# Nanobody edits against a Xanthomonas C-type lysozyme inhibitor domain-containing protein

The target, a C-type lysozyme inhibitor domain-containing protein from Xanthomonas: MGWRCGQRMIATRFDSAADALELTLEDRRLILVSAQAASGTRFADAQGNQFWEHAGEATLSLAGGEALKCVHEATTTIG

The starting nanobody, numbered sequentially like the target: QVQLQESGGGLVQPGGSLRLSCAASGTISFSGLVGWYRQAPGKERELVASILSSGFTSYAESVEGRFTISRDNVKNTLYLQMNSLKPEDTAMYYCRDQKTGSWGQGTQVTVSS

Folding the sequences together gives this model.
């Protein structure tokens, strides 16, 4: 699944067996596990990276304080 | 329930290599997400590397390019190849199956001249 987050393109793939999200951002690879959320779907790791989807939009929060608003793109393959 | 057993630790000089193994006991394959953690004395346990059953991997920045996580589904074993070892890599290394939250007992890695 492709997302545009600011000027960046990212790809996500849900792994249902692991209940985890594969996330590729440029040359960075993150594995985010399903996490508790009041609304929508949230994935996070222990390093402070998070992907939180709600109502067709998402927020990508990276360790180091960068937070990007993400919108769903038509199918775009990254990598 | 999965029981995890780490092995392959030891004493090595800086720049050396070690290969850690983690075997899952019983009949259960590793879950979809497994990883290696480490803990030095007086420090918090930290994630070193993780791998999904799809083969997708992620590494801590401090080990990127030096460590390689892999899994052997036939042997039901998780590996960590550790190259270019530094004194800062000295720690007890643990494997963990994310789904069960299970930890192994650990294997000591000591890097010193």
């Amino acid at each position: 699944m492709g997302w545009r987050c600011g000027q960046r393109m990212i790809a996500t793939r849900f792994d249902s067996a692991a209940d985890a999200l594969e996330l590729t951002l440029e040359d960075r690879r993150l594995i985010l596990v399903s996490a508790q959320a009041a609304s929508g779907t949230r994935f996070a790791d222990a390093q402070g990276n998070q992907f939180w989807e709600h109502a067709g939009e998402a927020t990508l929060s990276l360790a180091g304080g960068e937070a990007l608003k993400c919108v769903h793109e038509a199918t775009t393959t990254i990598g | 329930q999965v029981q995890l057993q780490e092995s392959g630790g030891g004493l090595v000089q800086p720049g050396g290599s070690l290969r850690l193994s983690c075997a899952a006991s019983g009949t259960i394959s590793f879950s979809g997400l497994v990883g290696w953690y480490r803990q030095a004395p007086g420090k918090e346990r930290e994630l070193v590397a993780s791998i999904l059953s799809s083969g997708f991997t992620s590494y801590a920045e401090s080990v990127e390019g030096r460590f390689t996580i892999s899994r052997d589904n036939v042997k039901n074993t998780l590996y960590l190849q550790m190259n270019s070892l530094k004194p800062e890599d000295t720690a007890m290394y643990y494997c963990r199956d994310q789904k069960t939250g299970s930890w192994g007992q650990g294997t000591q890695v000591t890097v010193s001249s």

All structures and binding effects described here are computed, not measured.

## S53R/T57A

Both edits lie in the binder's CDR2, where S53 has no steady contact and T57 grazes target R29 and I31. The mutant scores above the starting design and becomes the parent sequence. R53 and A57 leave those contacts unchanged, so the interface does not explain the gain.

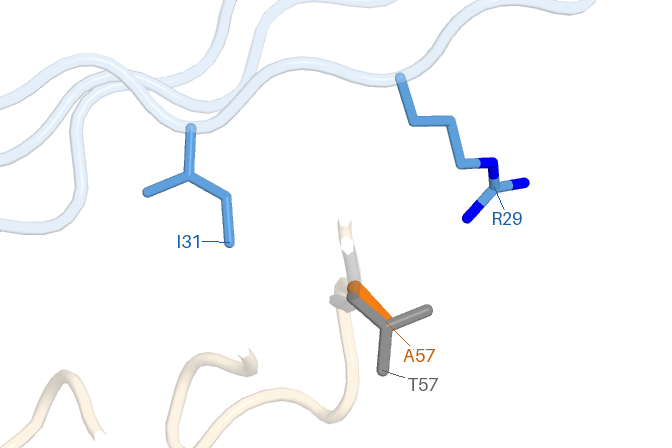
T57A beside target R29 and I31, with the old side chain gray, the new one orange and target residues blue. The close-ups each come from a single predicted structure, whose polar contacts are dashed; the text goes by what most predictions agree on, which may be fewer bonds.

## G32D/L52R/S58G

In CDR1, G32 brushes target A18. In CDR2, L52 packs against target D15, E22 and I31, while S58 touches target L30 and I31 and hydrogen-bonds to the target's R29 backbone. The calculation strongly disfavors this mutant and finds no reliable pose. Placing charges beside nonpolar surface while removing the serine side chain may be responsible.

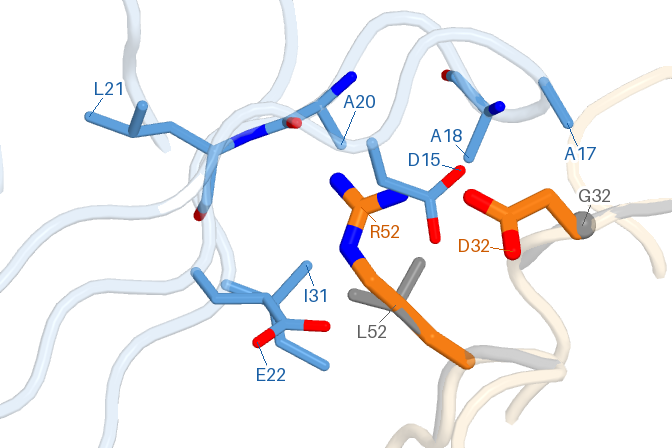
L52R and G32D laid onto the parent's pose, near target D15, A18, E22 and I31.

## L33F/S58A

CDR1 residue L33 rests on target I31, and S58 supplies the hydrogen bond to the target's R29 backbone. Weaker binding is predicted. F33 gains no new partner, and A58 keeps the serine's packing but lacks its hydroxyl, so the lost bond may contribute.

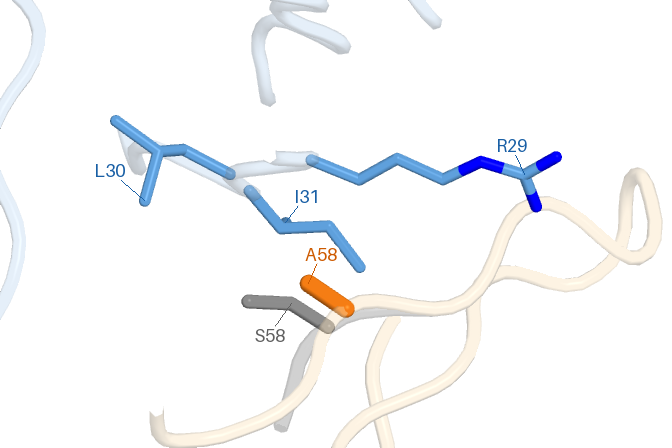
S58A beside target R29, L30 and I31.

## S29T/S50Q

Binder S29, in CDR1, has no lasting contact, and S50, in CDR2, only skims target I31. This mutant comes out ahead in the prediction, and both edits are carried forward. T29 and Q50 touch no more than the serines did, leaving the gain unexplained. S58 even loses its bond to the target's R29 backbone, which therefore appears dispensable.

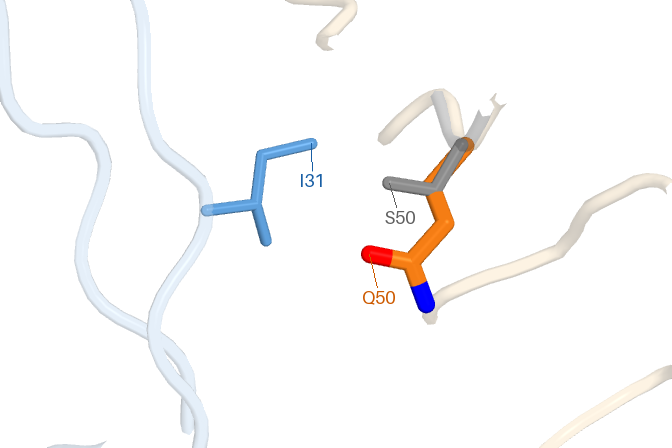
S50Q beside target I31.

## Q50S/R53S/Q98E

Two reversions accompany a CDR3 edit. Q50 lightly touches target I31, R53 has no steady partner, and Q98 grazes target V33. The mutant scores below the parent sequence. S50 still skims target I31, S53 brushes target D15, E98 loses its contact, and the S58 hydrogen bond returns. Undoing earlier edits or adding negative charge near an acidic patch could each be costly.

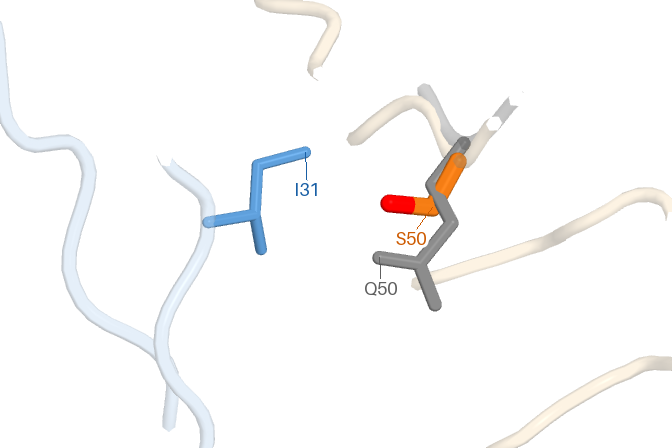
Q50S beside target I31.

## L33F/S58A

This pair now enters a parent sequence containing T29 and Q50, in which L33 contacts target I31 and S58 lies against target L30 and I31. The mutant is predicted to bind much more weakly. Yet F33 spreads across target A18, A20, I31 and V33, and A58 retains the serine's packing. The contacts do not account for the loss, and wider contact alone is evidently insufficient.

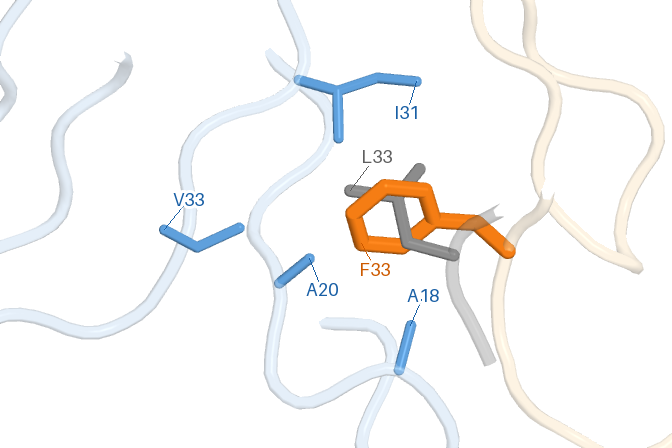
L33F among target A18, A20, I31 and V33.

## Q50Y/F56V

Q50 sits at the edge of target I31, while the CDR2 ring of F56 covers target E22, R29 and I31. The mutant falls far behind in the prediction, with no dependable pose. Valine probably cannot span the surface that the ring covers, though a bulky tyrosine at 50 could also interfere.

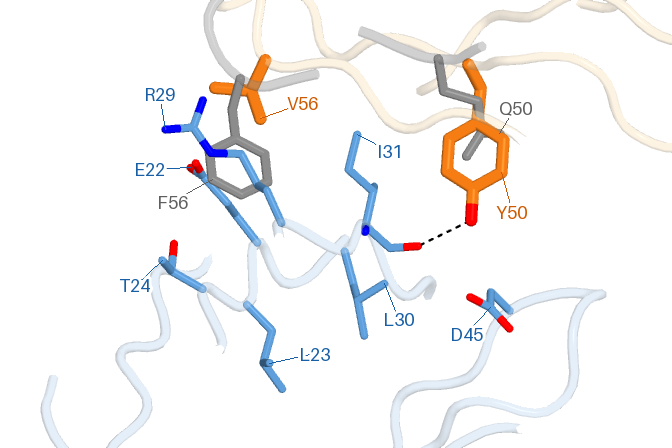
F56V and Q50Y, with target residues including E22, R29, I31 and D45.

## L33F/L52F/S58N

All three original residues meet target I31, with L52 also reaching target D15 and E22, and S58 target L30. The calculation heavily disfavors the combination and yields no convincing pose. Enlarging several side chains around the same isoleucine may overcrowd it.

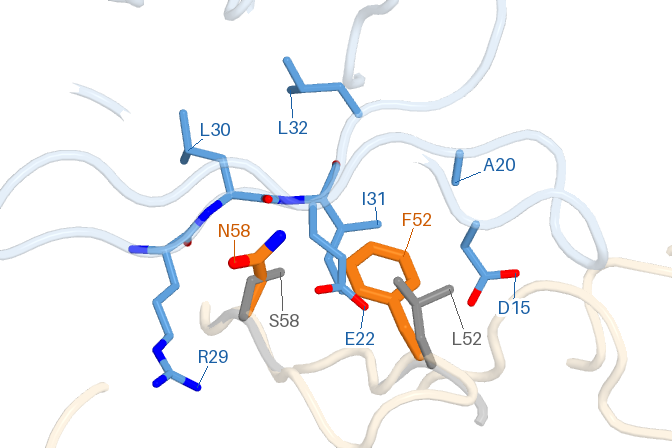
L52F and S58N laid onto the parent's pose, near target D15, E22, L30 and I31.

## S31G/L33F

Binder S31, in CDR1, brushes target A17, and L33 packs against target I31. This mutant scores far below the parent sequence. G31 makes no steady contact, F33 lies on target V33 instead of I31, and L52 loses target D15. A more flexible loop may let the ring slip off the isoleucine.

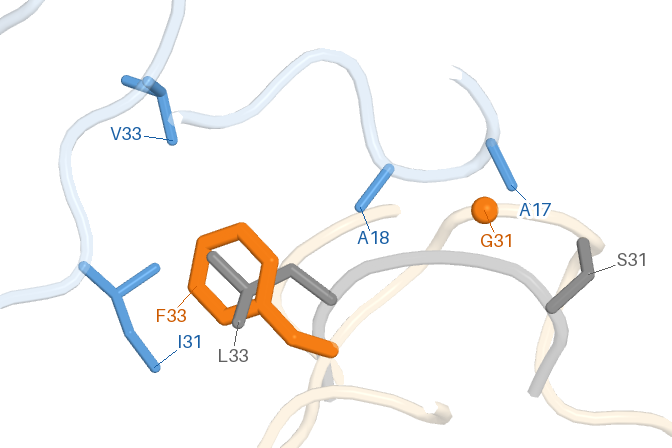
L33F and S31G near target A17, A18, I31 and V33.

## I28G/G32P/L33F

Within CDR1, I28 has no stable contact, G32 grazes target A17 and A18, and L33 sits on target I31. The mutant is predicted to bind more tightly and becomes the parent sequence. G28 stays clear of the target, P32 packs against both alanines, and F33 bridges target A18, I31 and V33. In CDR3, K99 gains contact with target A18.

Every earlier mutant containing L33F scored below its parent, so context seems to matter. Proline may stiffen the loop and position the ring while offering the alanines a nonpolar face, although no edit is isolated here.

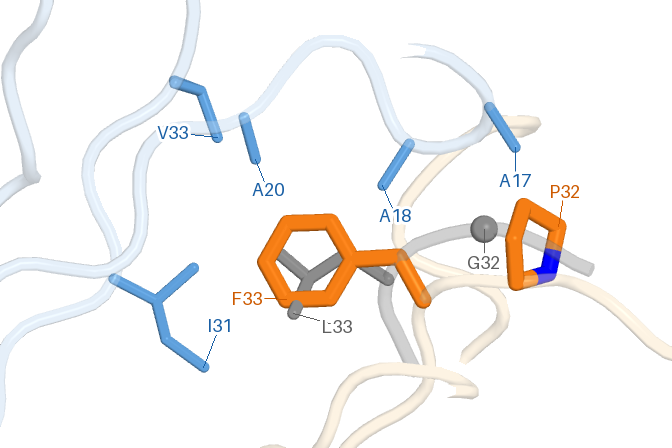
L33F and G32P against target A17, A18, A20, I31 and V33.

## F33Y/L52V

F33 spans target A18, I31 and V33, and L52 now contacts target E22 and I31. Predicted binding is much weaker. Y33 keeps the ring's partners, but the shorter V52 no longer reaches target E22. Lost packing, a hydroxyl on a nonpolar patch, or both may explain the drop.

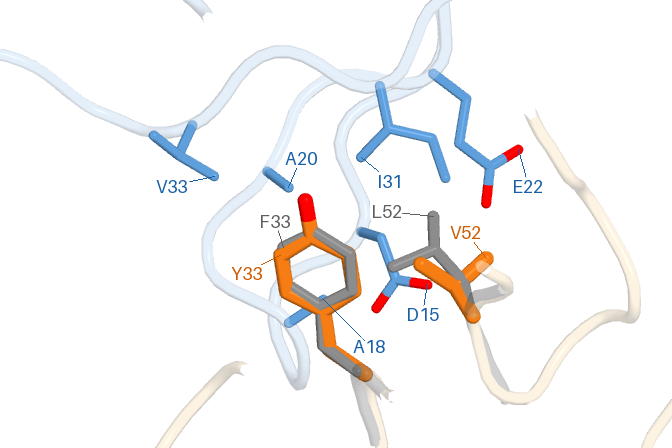
F33Y and L52V near target A18, E22, I31 and V33.

## Q50R/L52P

In this parent sequence Q50 packs against target I31, as does L52, which also meets target E22. The mutant comes out far behind, and no trustworthy pose is predicted. Proline may distort CDR2 while removing the leucine's packing, and arginine brings charge close to the isoleucine.

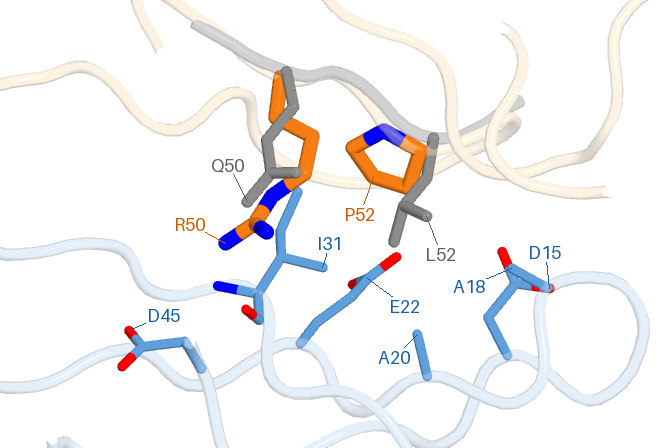
L52P and Q50R laid onto the parent's pose, near target E22, I31 and D45.

## F33L/L52G

These edits shrink F33, which covers target A18, I31 and V33, and L52, which covers target E22 and I31. The result scores far below the parent sequence. L33 retains only target I31, which G52 scarcely reaches. Q50 also loses its packing on target I31, and K99 on target A18, suggesting that the larger side chains help seat their neighbors.

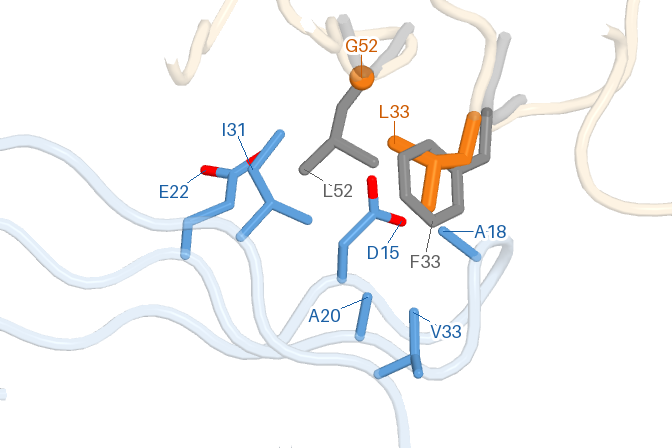
F33L and L52G near target A18, E22, I31 and V33.

## G28S/Q50S

G28 makes no lasting contact, whereas Q50 rests on target I31. The calculation disfavors this mutant. S28 remains out of contact, S50 only grazes the isoleucine, and S58 regains its bond to the target's R29 backbone. Both mutants containing Q50S fall behind, which suggests that glutamine's reach is useful, though each includes other edits.

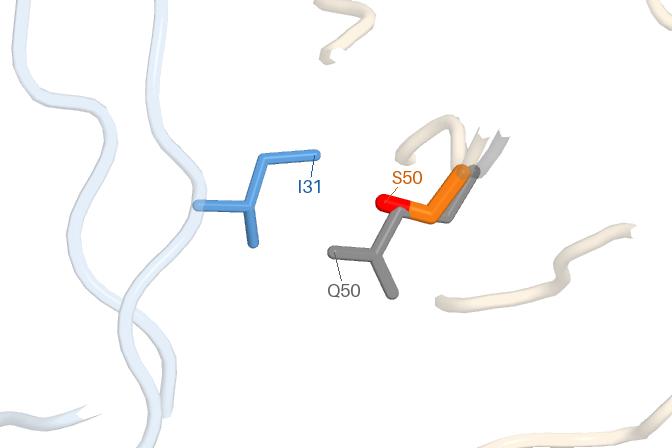
Q50S beside target I31.

## S54R/F56Y

In CDR2, S54 hydrogen-bonds to target E22, and F56 lies across target E22, R29 and I31. The mutant scores about level with the parent sequence, which is retained. R54 forms a salt bridge with target E22 but also packs against the like-charged target R13. Y56 preserves the ring's packing and adds hydrogen bonds to target T24 and the target's L23 backbone. Repulsion and the cost of shedding water may offset these new polar interactions.

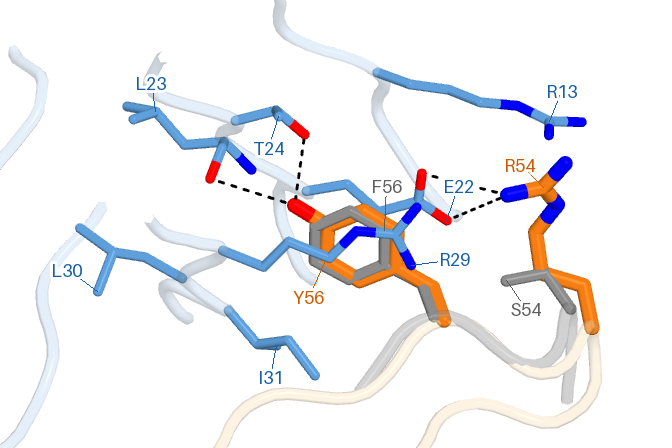
F56Y and S54R near target R13, E22, L23, T24, R29 and I31.

## P32D/S58W

P32 lies against target A17 and A18, and S58 against target L30 and I31. Much weaker binding is predicted, without a credible pose. Aspartate puts charge beside the alanines and frees the loop, while tryptophan may not fit the serine's space. Either could be responsible.

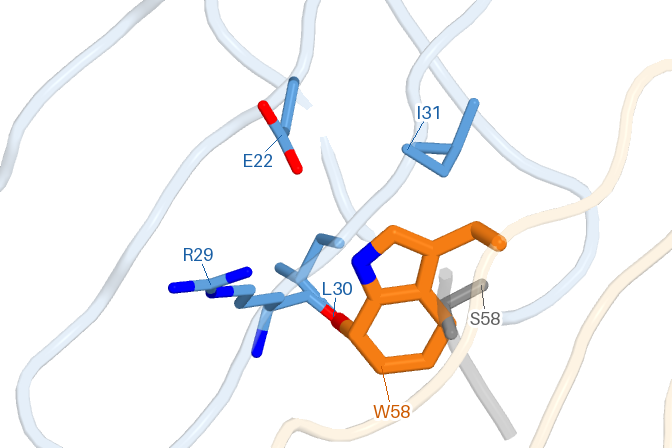
S58W beside target E22, R29, L30 and I31.

## The resulting design

The best design is the I28G/G32P/L33F mutant, which also inherits S29T, S50Q, S53R and T57A: QVQLQESGGGLVQPGGSLRLSCAASGTGTFSPFVGWYRQAPGKERELVAQILRSGFASYAESVEGRFTISRDNVKNTLYLQMNSLKPEDTAMYYCRDQKTGSWGQGTQVTVSS

It scores far above the starting nanobody, and its interface is predicted with confidence.

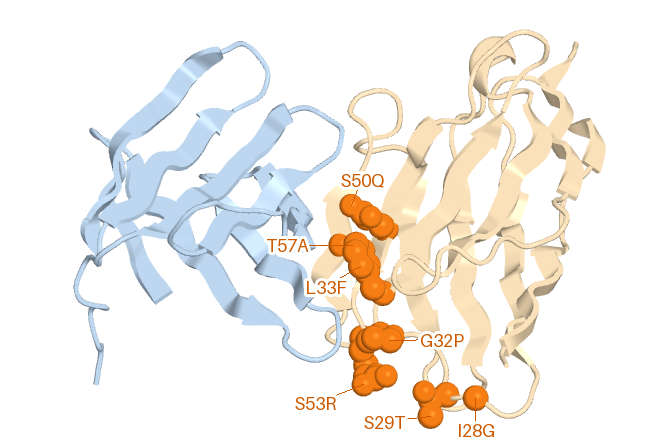
The final complex, with the target pale blue, the binder pale orange and side chains that differ from the start as orange spheres.

## What this target asks of a binder

The predictions favor close packing around target I31, supplied by binder F33, Q50, L52, F56 and S58. They favor a medium-sized aliphatic residue at 52, as every mutant replacing that leucine falls far behind. Position 56 appears to need an aromatic ring, 50 the reach of glutamine, and 58 a small serine. Binder 54 offers a hydrogen-bond donor to target E22, and arginine there with tyrosine at 56 is tolerated without gain.

At the target's A17–A18 loop, the calculation favors binder P32 together with F33, in a design that also carries G28. Binder K99 packs against target A18 and hydrogen-bonds to the target's A17 backbone.

Because edits came in groups, these preferences remain inferences. The predictions argue against aspartate at binder 32, phenylalanine at 33 without the accompanying loop edits, and either stripping or crowding the side chains around target I31. Extra contacts and hydrogen bonds do not by themselves ensure tighter predicted binding.